Interviewer: A loop tyrosine stands out at this site on Veg protein, from the Terrabacteria group, and an 87-residue minibinder is modelled against it.

The target is: MMKQMDVNKVRNAVKSHTGKKVKVRINRGRHRIDETIGVISETYPSIFLVKTQGNSDMPVRTMSYSYTDVLTKDVQLILCR

The starting binder is: SKYKKIKKEFFKKFKNSVYGDIPLDVALEKLHEIFKEYPDAQDVHEMLIQFIAEVKKKGKKTLTAKDIKKLYKRLSKYYKKLNADDQ

Here is the predicted structure of the unmutated complex.
């Protein structure tokens, strides 16, 4: 069972990097790792939004992720340099 | 079809909110709960997230009943478009 303090720590960390570019790594199981690059655009109490770079016709896509998924490492955020 | 199931889940999760305002973060949480069961419908999920982002851009903190009806209409239009293409 996940502790509320751990979720709060993840939320605060994500919120502190609002506007920063991140690599979002998604573990889909069975050795599948999907990666997307985007900017943390909005934070909400349970979820946050990342605006990804799109194609020429779709320059920005918006994805949502939960802080719980970050805590369980189903989703990893890596600051880009 | 998958989109009929998504529309059904949307109605179930938003039915009480049709008659009252819903905070934007609650709406996003409800959409997240629906679409985590349908990962291959990410385009539909993104369209609905973008509608909520547009509402926030106007300075609103909640979706009104009118906003929720617009959100449902966008889902319905997207479903009709996909059915036409799948024939």
């Amino acid at each position: 069972m996940m502790k509320q303090m751990d979720v709060n720590k993840v939320r605060n960390a994500v919120k502190s990097h609002t506007g920063k570019k991140v690599k979002v790594r998604i573990n889909r199981g069975r050795h599948r790792i999907d990666e997307t690059i985007g900017v943390i655009s909005e934070t909400y109490p349970s979820i946050f939004l990342v605006k990804t770079q799109g194609n020429s016709d779709m320059p920005v896509r918006t994805m949502s992720y939960s802080y719980t998924d970050v805590l369980t490492k189903d989703v990893q955020l890596i600051l880009c340099r | 079809s998958k989109y009929k199931k998504i529309k059904k889940e949307f109605f179930k999760k938003f039915k009480n909110s049709v008659y009252g305002d819903i905070p934007l973060d609650v709406a996003l949480e409800k959409l997240h709960e629906i679409f985590k069961e349908y990962p291959d419908a990410q385009d539909v999920h993104e369209m609905l997230i973008q509608f909520i982002a547009e509402v926030k851009k106007k300075g609103k903190k909640t979706l009104t009943a009118k906003d929720i009806k617009k959100l449902y209409k966008r889902l319905s239009k997207y479903y009709k478009k996909l059915n036409a293409d799948d024939q």

How do they meet?

Designer: The binder's second helix lies against that tyrosine, Tyr44, and the target's Pro45, Ser46 and Ile47. Its third helix crosses the target strands bearing Glu42, Leu49 and Arg61. All structures and outcomes here, whether gains, losses or ties, are computational predictions, not measurements.

Interviewer: What does changing the binder's aspartate 25 to glutamate do?

Designer: It ranks worse. Asp25, in the second helix, rests against the target's Tyr44 and Pro45. Glutamate keeps the charge and adds one carbon, but the variant cannot be placed reliably, so contacts offer no explanation.

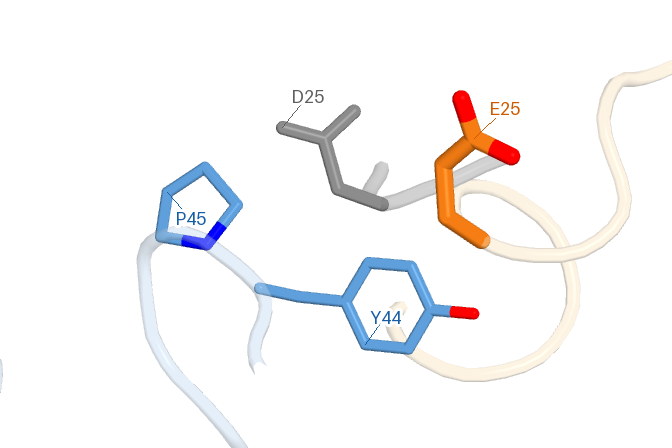
Aspartate 25 to glutamate beside the target's Tyr44 and Pro45, with the old side chain gray, the new one orange and target residues blue. These views use one predicted model apiece and draw its polar contacts as dashes; only those that persist from model to model count as bonds in the text.

Interviewer: And glutamate 46 to arginine, in the third helix?

Designer: That is a predicted loss. Glu46 lies against the target's Arg61, forms a salt bridge with it and hydrogen-bonds to the backbone of Thr62. With arginine, the complex becomes uncertain. A long, positive side chain may be unwelcome beside Arg61.

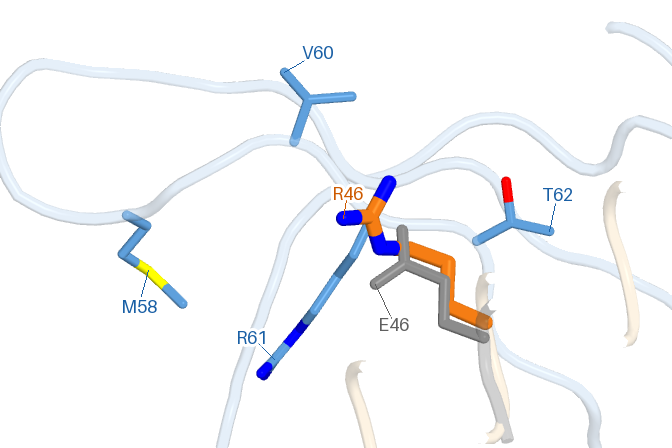
Glutamate 46 to arginine near the target's Val60, Arg61 and Thr62.

Interviewer: What about glutamate 29 to leucine, in the second helix?

Designer: The calculation favors it, making this the best design so far. Glutamate touches the target's Ser46, whereas leucine meets its Ile47, plausibly a better hydrophobic match. The binder's Asp25 also gains a hydrogen bond to that isoleucine's backbone.

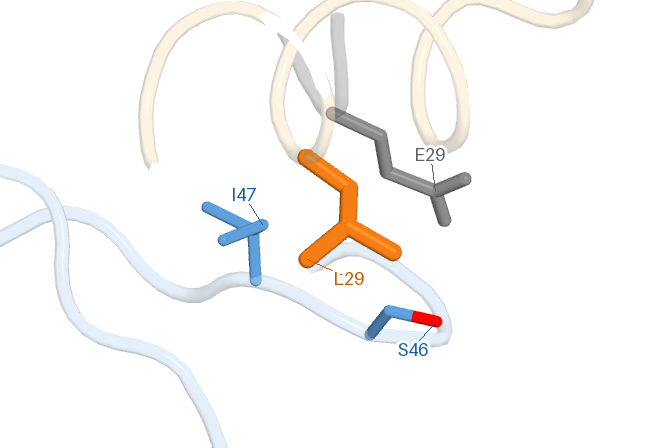
Glutamate 29 to leucine beside the target's Ser46 and Ile47.

Interviewer: With Leu29 kept, how does histidine 45 to tyrosine fare?

Designer: It is inferior by the score. His45, in the third helix, only grazes the target's Ser64, while tyrosine presses against it and forms a hydrogen bond. Other contacts appear too, but the binder's Leu29 and His32 lose the target's Ile47, and His32 loses its hydrogen bond to Asp69. The larger ring may displace the second helix.

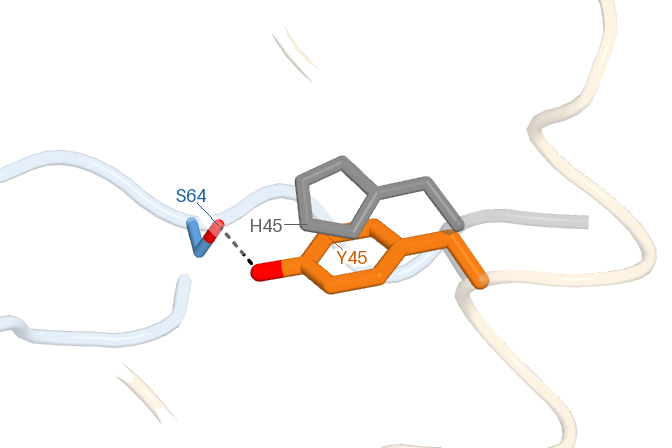
Histidine 45 to tyrosine beside the target's Ser64.

Interviewer: What happens on changing leucine 28 to phenylalanine?

Designer: A large predicted loss. Leu28, in the second helix, nestles against the target's Tyr44 and Ile47. The variant has no dependable placement, so I can only infer that a rigid ring fits that space poorly.

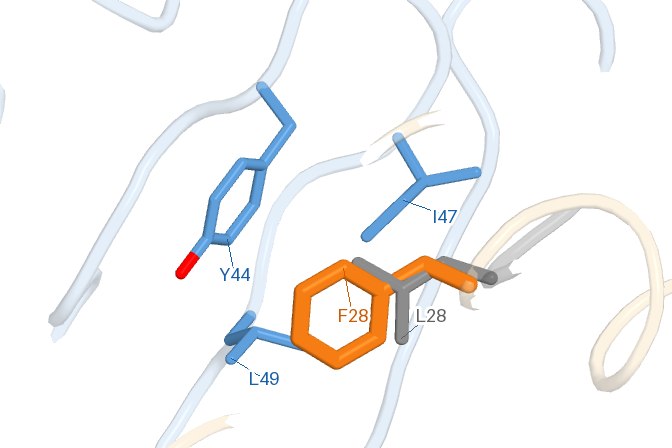
Leucine 28 to phenylalanine among the target's Tyr44, Ile47 and Leu49.

Interviewer: And glutamate 46 to tryptophan?

Designer: It ranks far worse. Tryptophan still touches the target's Arg61, but gives up the salt bridge and the hydrogen bond to Thr62. The binder's Asp25 also loses its hydrogen bonds to the target's backbone at Ser46 and Ile47, suggesting that bulk here disturbs the wider interface.

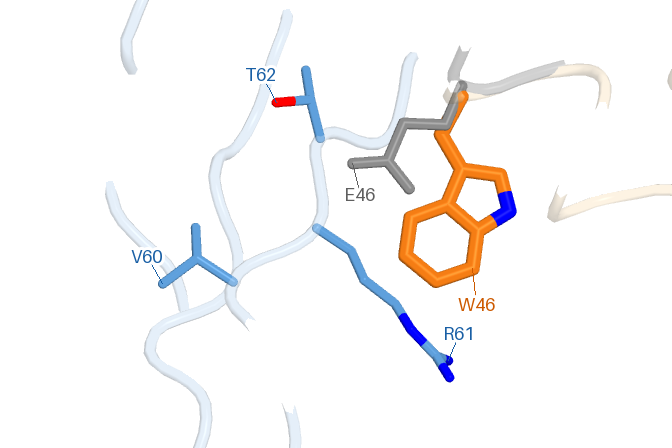
Glutamate 46 to tryptophan near the target's Val60, Arg61 and Thr62.

Interviewer: How about alanine 53 to phenylalanine, in the third helix?

Designer: The calculation disfavors it. Alanine scarcely reaches the target's Tyr44, while phenylalanine contacts Glu42, Tyr44 and Leu49. However, the binder's Glu46 loses its salt bridge, and Asp25 its hydrogen bond to the target's Ile47. Accommodating the ring may cost more than it brings.

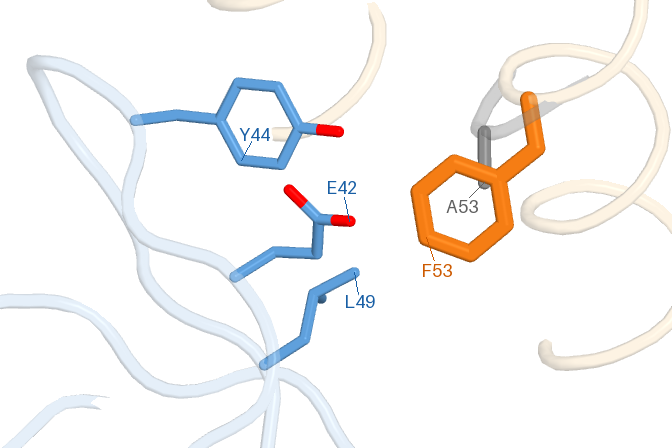
Alanine 53 to phenylalanine among the target's Glu42, Tyr44 and Leu49.

Interviewer: What does glutamate 46 to arginine do with Leu29 present?

Designer: It is far inferior by the score to the best design so far. Glutamate's pairing with the target's Arg61 is removed, and again no trustworthy arrangement emerges. Charge repulsion, size or both could be responsible.

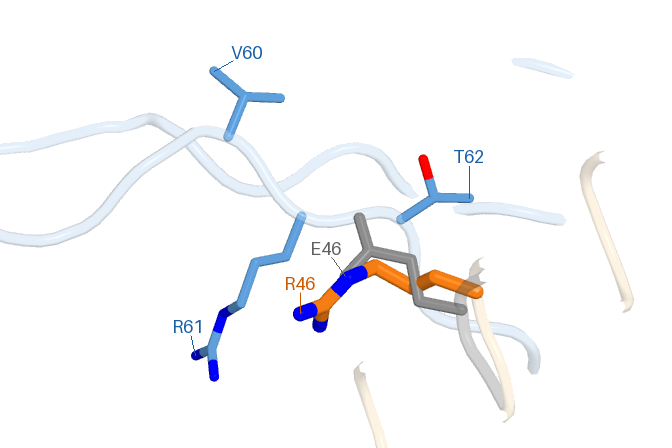
Glutamate 46 to arginine beside the target's Val60, Arg61 and Thr62.

Interviewer: And leucine 28 to lysine?

Designer: The calculation strongly disfavors it. The binder's position becomes uncertain. Leucine offers a nonpolar surface to the target's Tyr44 and Ile47, and burying a charge there is probably costly.

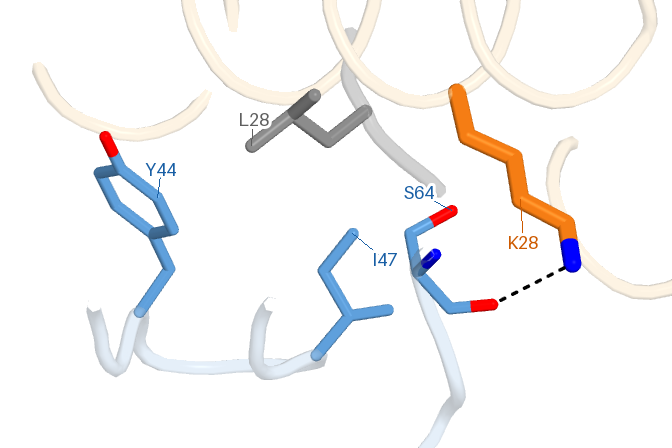
Leucine 28 to lysine near the target's Tyr44, Ile47 and Ser64.

Interviewer: What about glutamate 46 to serine?

Designer: That gives a predicted gain and is carried forward. Serine gives up the salt bridge but still touches the target's Arg61 and hydrogen-bonds to the Thr62 backbone. The binder's Ile49 gains contacts with the target's Thr62, Met63 and Ser64, although His32 loses the target's Tyr65. Considering arginine and tryptophan too, I infer that a small residue lets the helix settle against the strand.

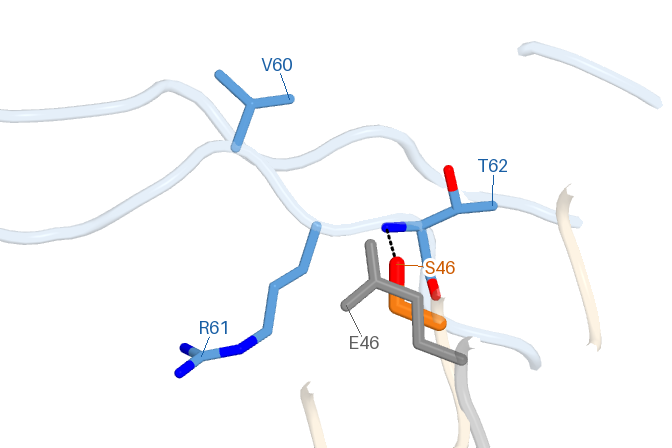
Glutamate 46 to serine beside the target's Val60, Arg61 and Thr62.

Interviewer: From that design, how does glutamine 42 to proline fare?

Designer: It ranks much worse. Both residues touch the target's Arg61 and Met63 from the third helix. Elsewhere some contacts form, while others with the target's Thr43, Tyr44 and Ile47 disappear. Proline restricts the backbone and may shift the helix, though the local contacts don't explain the loss.

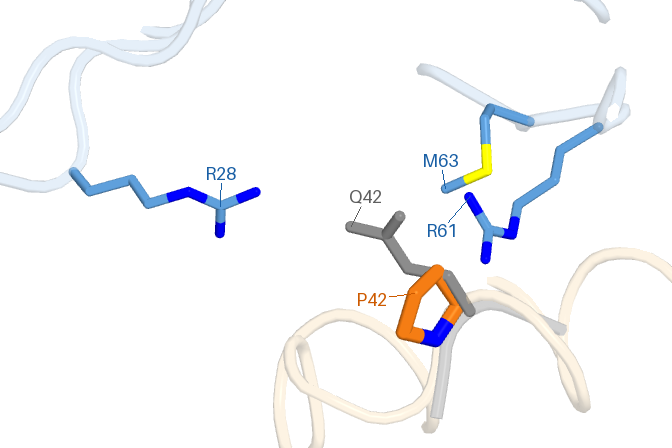
Glutamine 42 to proline near the target's Arg28, Arg61 and Met63.

Interviewer: And the binder's isoleucine 49 to leucine?

Designer: The ranking is essentially unchanged, so isoleucine stays. From the third helix, either side chain covers the target's Leu49, Thr62, Met63 and Ser64. This patch seems tolerant of either branching pattern.

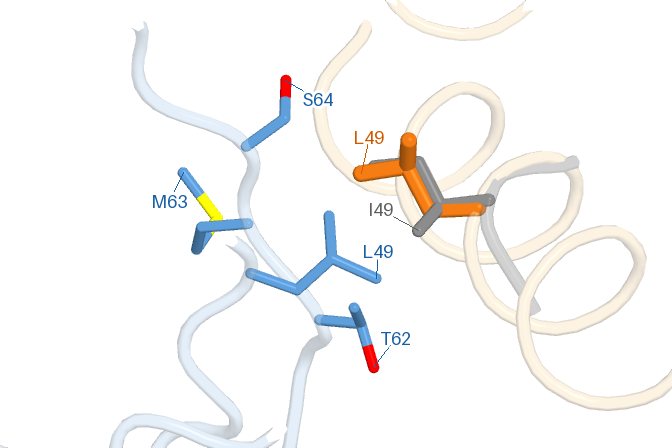
Isoleucine 49 to leucine against the target's Leu49, Thr62, Met63 and Ser64.

Interviewer: What does lysine 56 to tyrosine do, farther along that helix?

Designer: It brings a large predicted loss. Lysine forms a salt bridge with the target's Glu42, hydrogen-bonds to the Thr43 backbone and leans on Tyr44. Tyrosine keeps only the Tyr44 contact, which the binder's Leu24 loses. The positive charge probably matters.

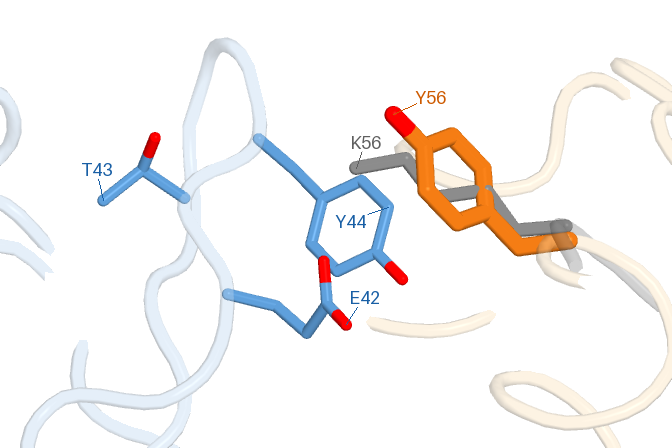
Lysine 56 to tyrosine beside the target's Glu42, Thr43 and Tyr44.

Interviewer: And alanine 53 to leucine?

Designer: This variant is superior by the score and becomes the best design so far. Leucine sits against the target's Leu49, which alanine hardly reaches. The binder's Leu29, His32 and Lys56 gain interactions with the target's Ser46, Tyr65 and Tyr44, respectively, while its Leu24 and Asp25 lose some. Leucine may fill a gap that suits phenylalanine's larger ring less well.

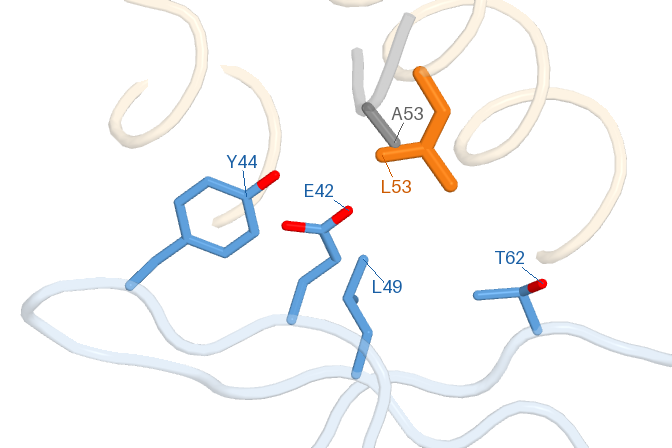
Alanine 53 to leucine among the target's Glu42, Tyr44, Leu49 and Thr62.

Interviewer: With Leu53 kept, what about lysine 56 to histidine?

Designer: It ranks worse. Lysine pairs with the target's Glu42 and now hydrogen-bonds to Tyr44, whereas histidine merely brushes Tyr44. Shorter and mostly neutral, it apparently cannot supply the same reach and charge.

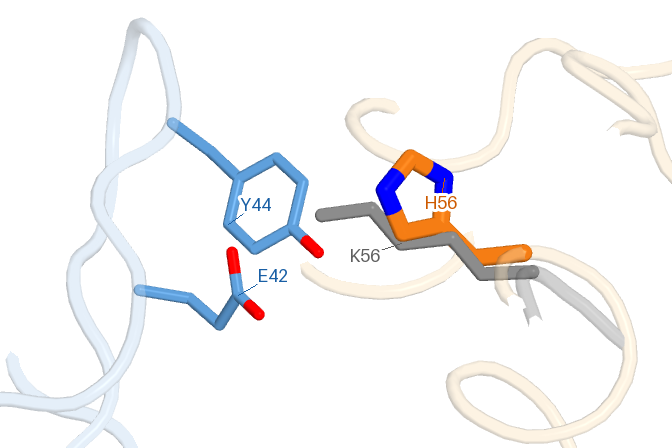
Lysine 56 to histidine near the target's Glu42 and Tyr44.

Interviewer: And phenylalanine 11 to leucine, in the first helix?

Designer: The calculation is about neutral, and phenylalanine remains. Neither residue makes lasting contact with the target, which fits that result.

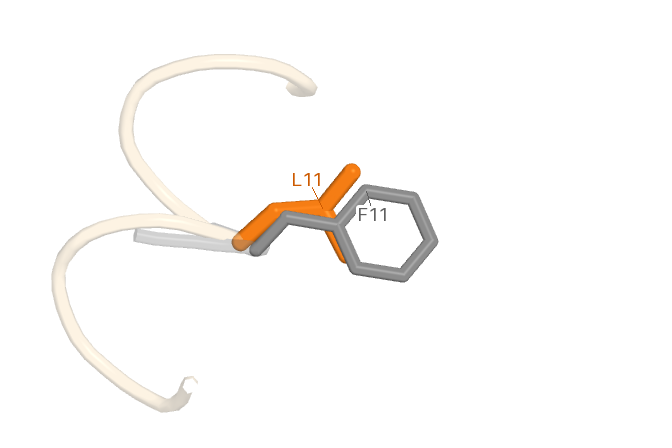
Phenylalanine 11 to leucine, with no target residue close enough to draw.

Interviewer: How does aspartate 25 to glutamate fare in this design?

Designer: It roughly ties, so aspartate stays. Both residues rest against the target's Tyr44 and Pro45. The same edit is disfavored in the starting binder, so its effect seems to depend on the rest of the interface.

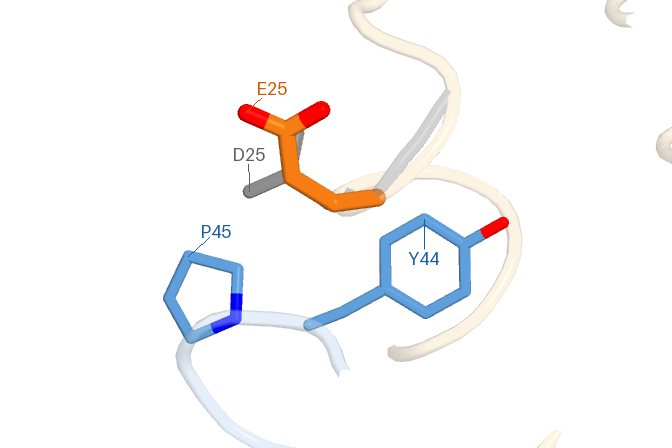
Aspartate 25 to glutamate against the target's Tyr44 and Pro45.

Interviewer: Which design ranks best overall?

Designer: The one combining glutamate 29 to leucine, glutamate 46 to serine and alanine 53 to leucine. It ranks far better than the start, and its interface is predicted with confidence.

Its sequence is: SKYKKIKKEFFKKFKNSVYGDIPLDVALLKLHEIFKEYPDAQDVHSMLIQFILEVKKKGKKTLTAKDIKKLYKRLSKYYKKLNADDQ

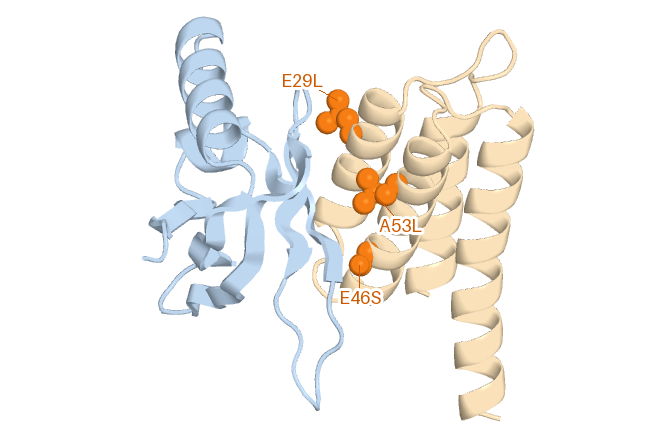
The whole final complex, with the target pale blue, the binder pale orange and side chains that differ from the start as orange spheres.

Interviewer: So what does this target want from a binder?

Designer: The predictions favor a center of medium-sized aliphatic side chains. The binder's Leu28 and Leu29 cover the target's stretch from Tyr44 to Ile47, while Leu53 and either isoleucine or leucine at binder position 49 meet the target's Leu49. At binder position 46 they favor a small polar residue that hydrogen-bonds to the target's Thr62 backbone.

Around that center, the modelled charges are complementary: the binder's Lys56, Lys36 and Asp43 pair with the target's Glu42, Asp69 and Arg61, respectively, although only Lys56 is probed by edits. The binder's Asp25, His32, Gln42 and Gln50 complete the contact surface.

The predictions argue against phenylalanine at binder positions 28 and 53, lysine at 28, proline at 42, tyrosine at 45, large residues at 46 and losing the positive charge at 56. They also suggest that added contacts at one position help only when the rest of the interface can accommodate them.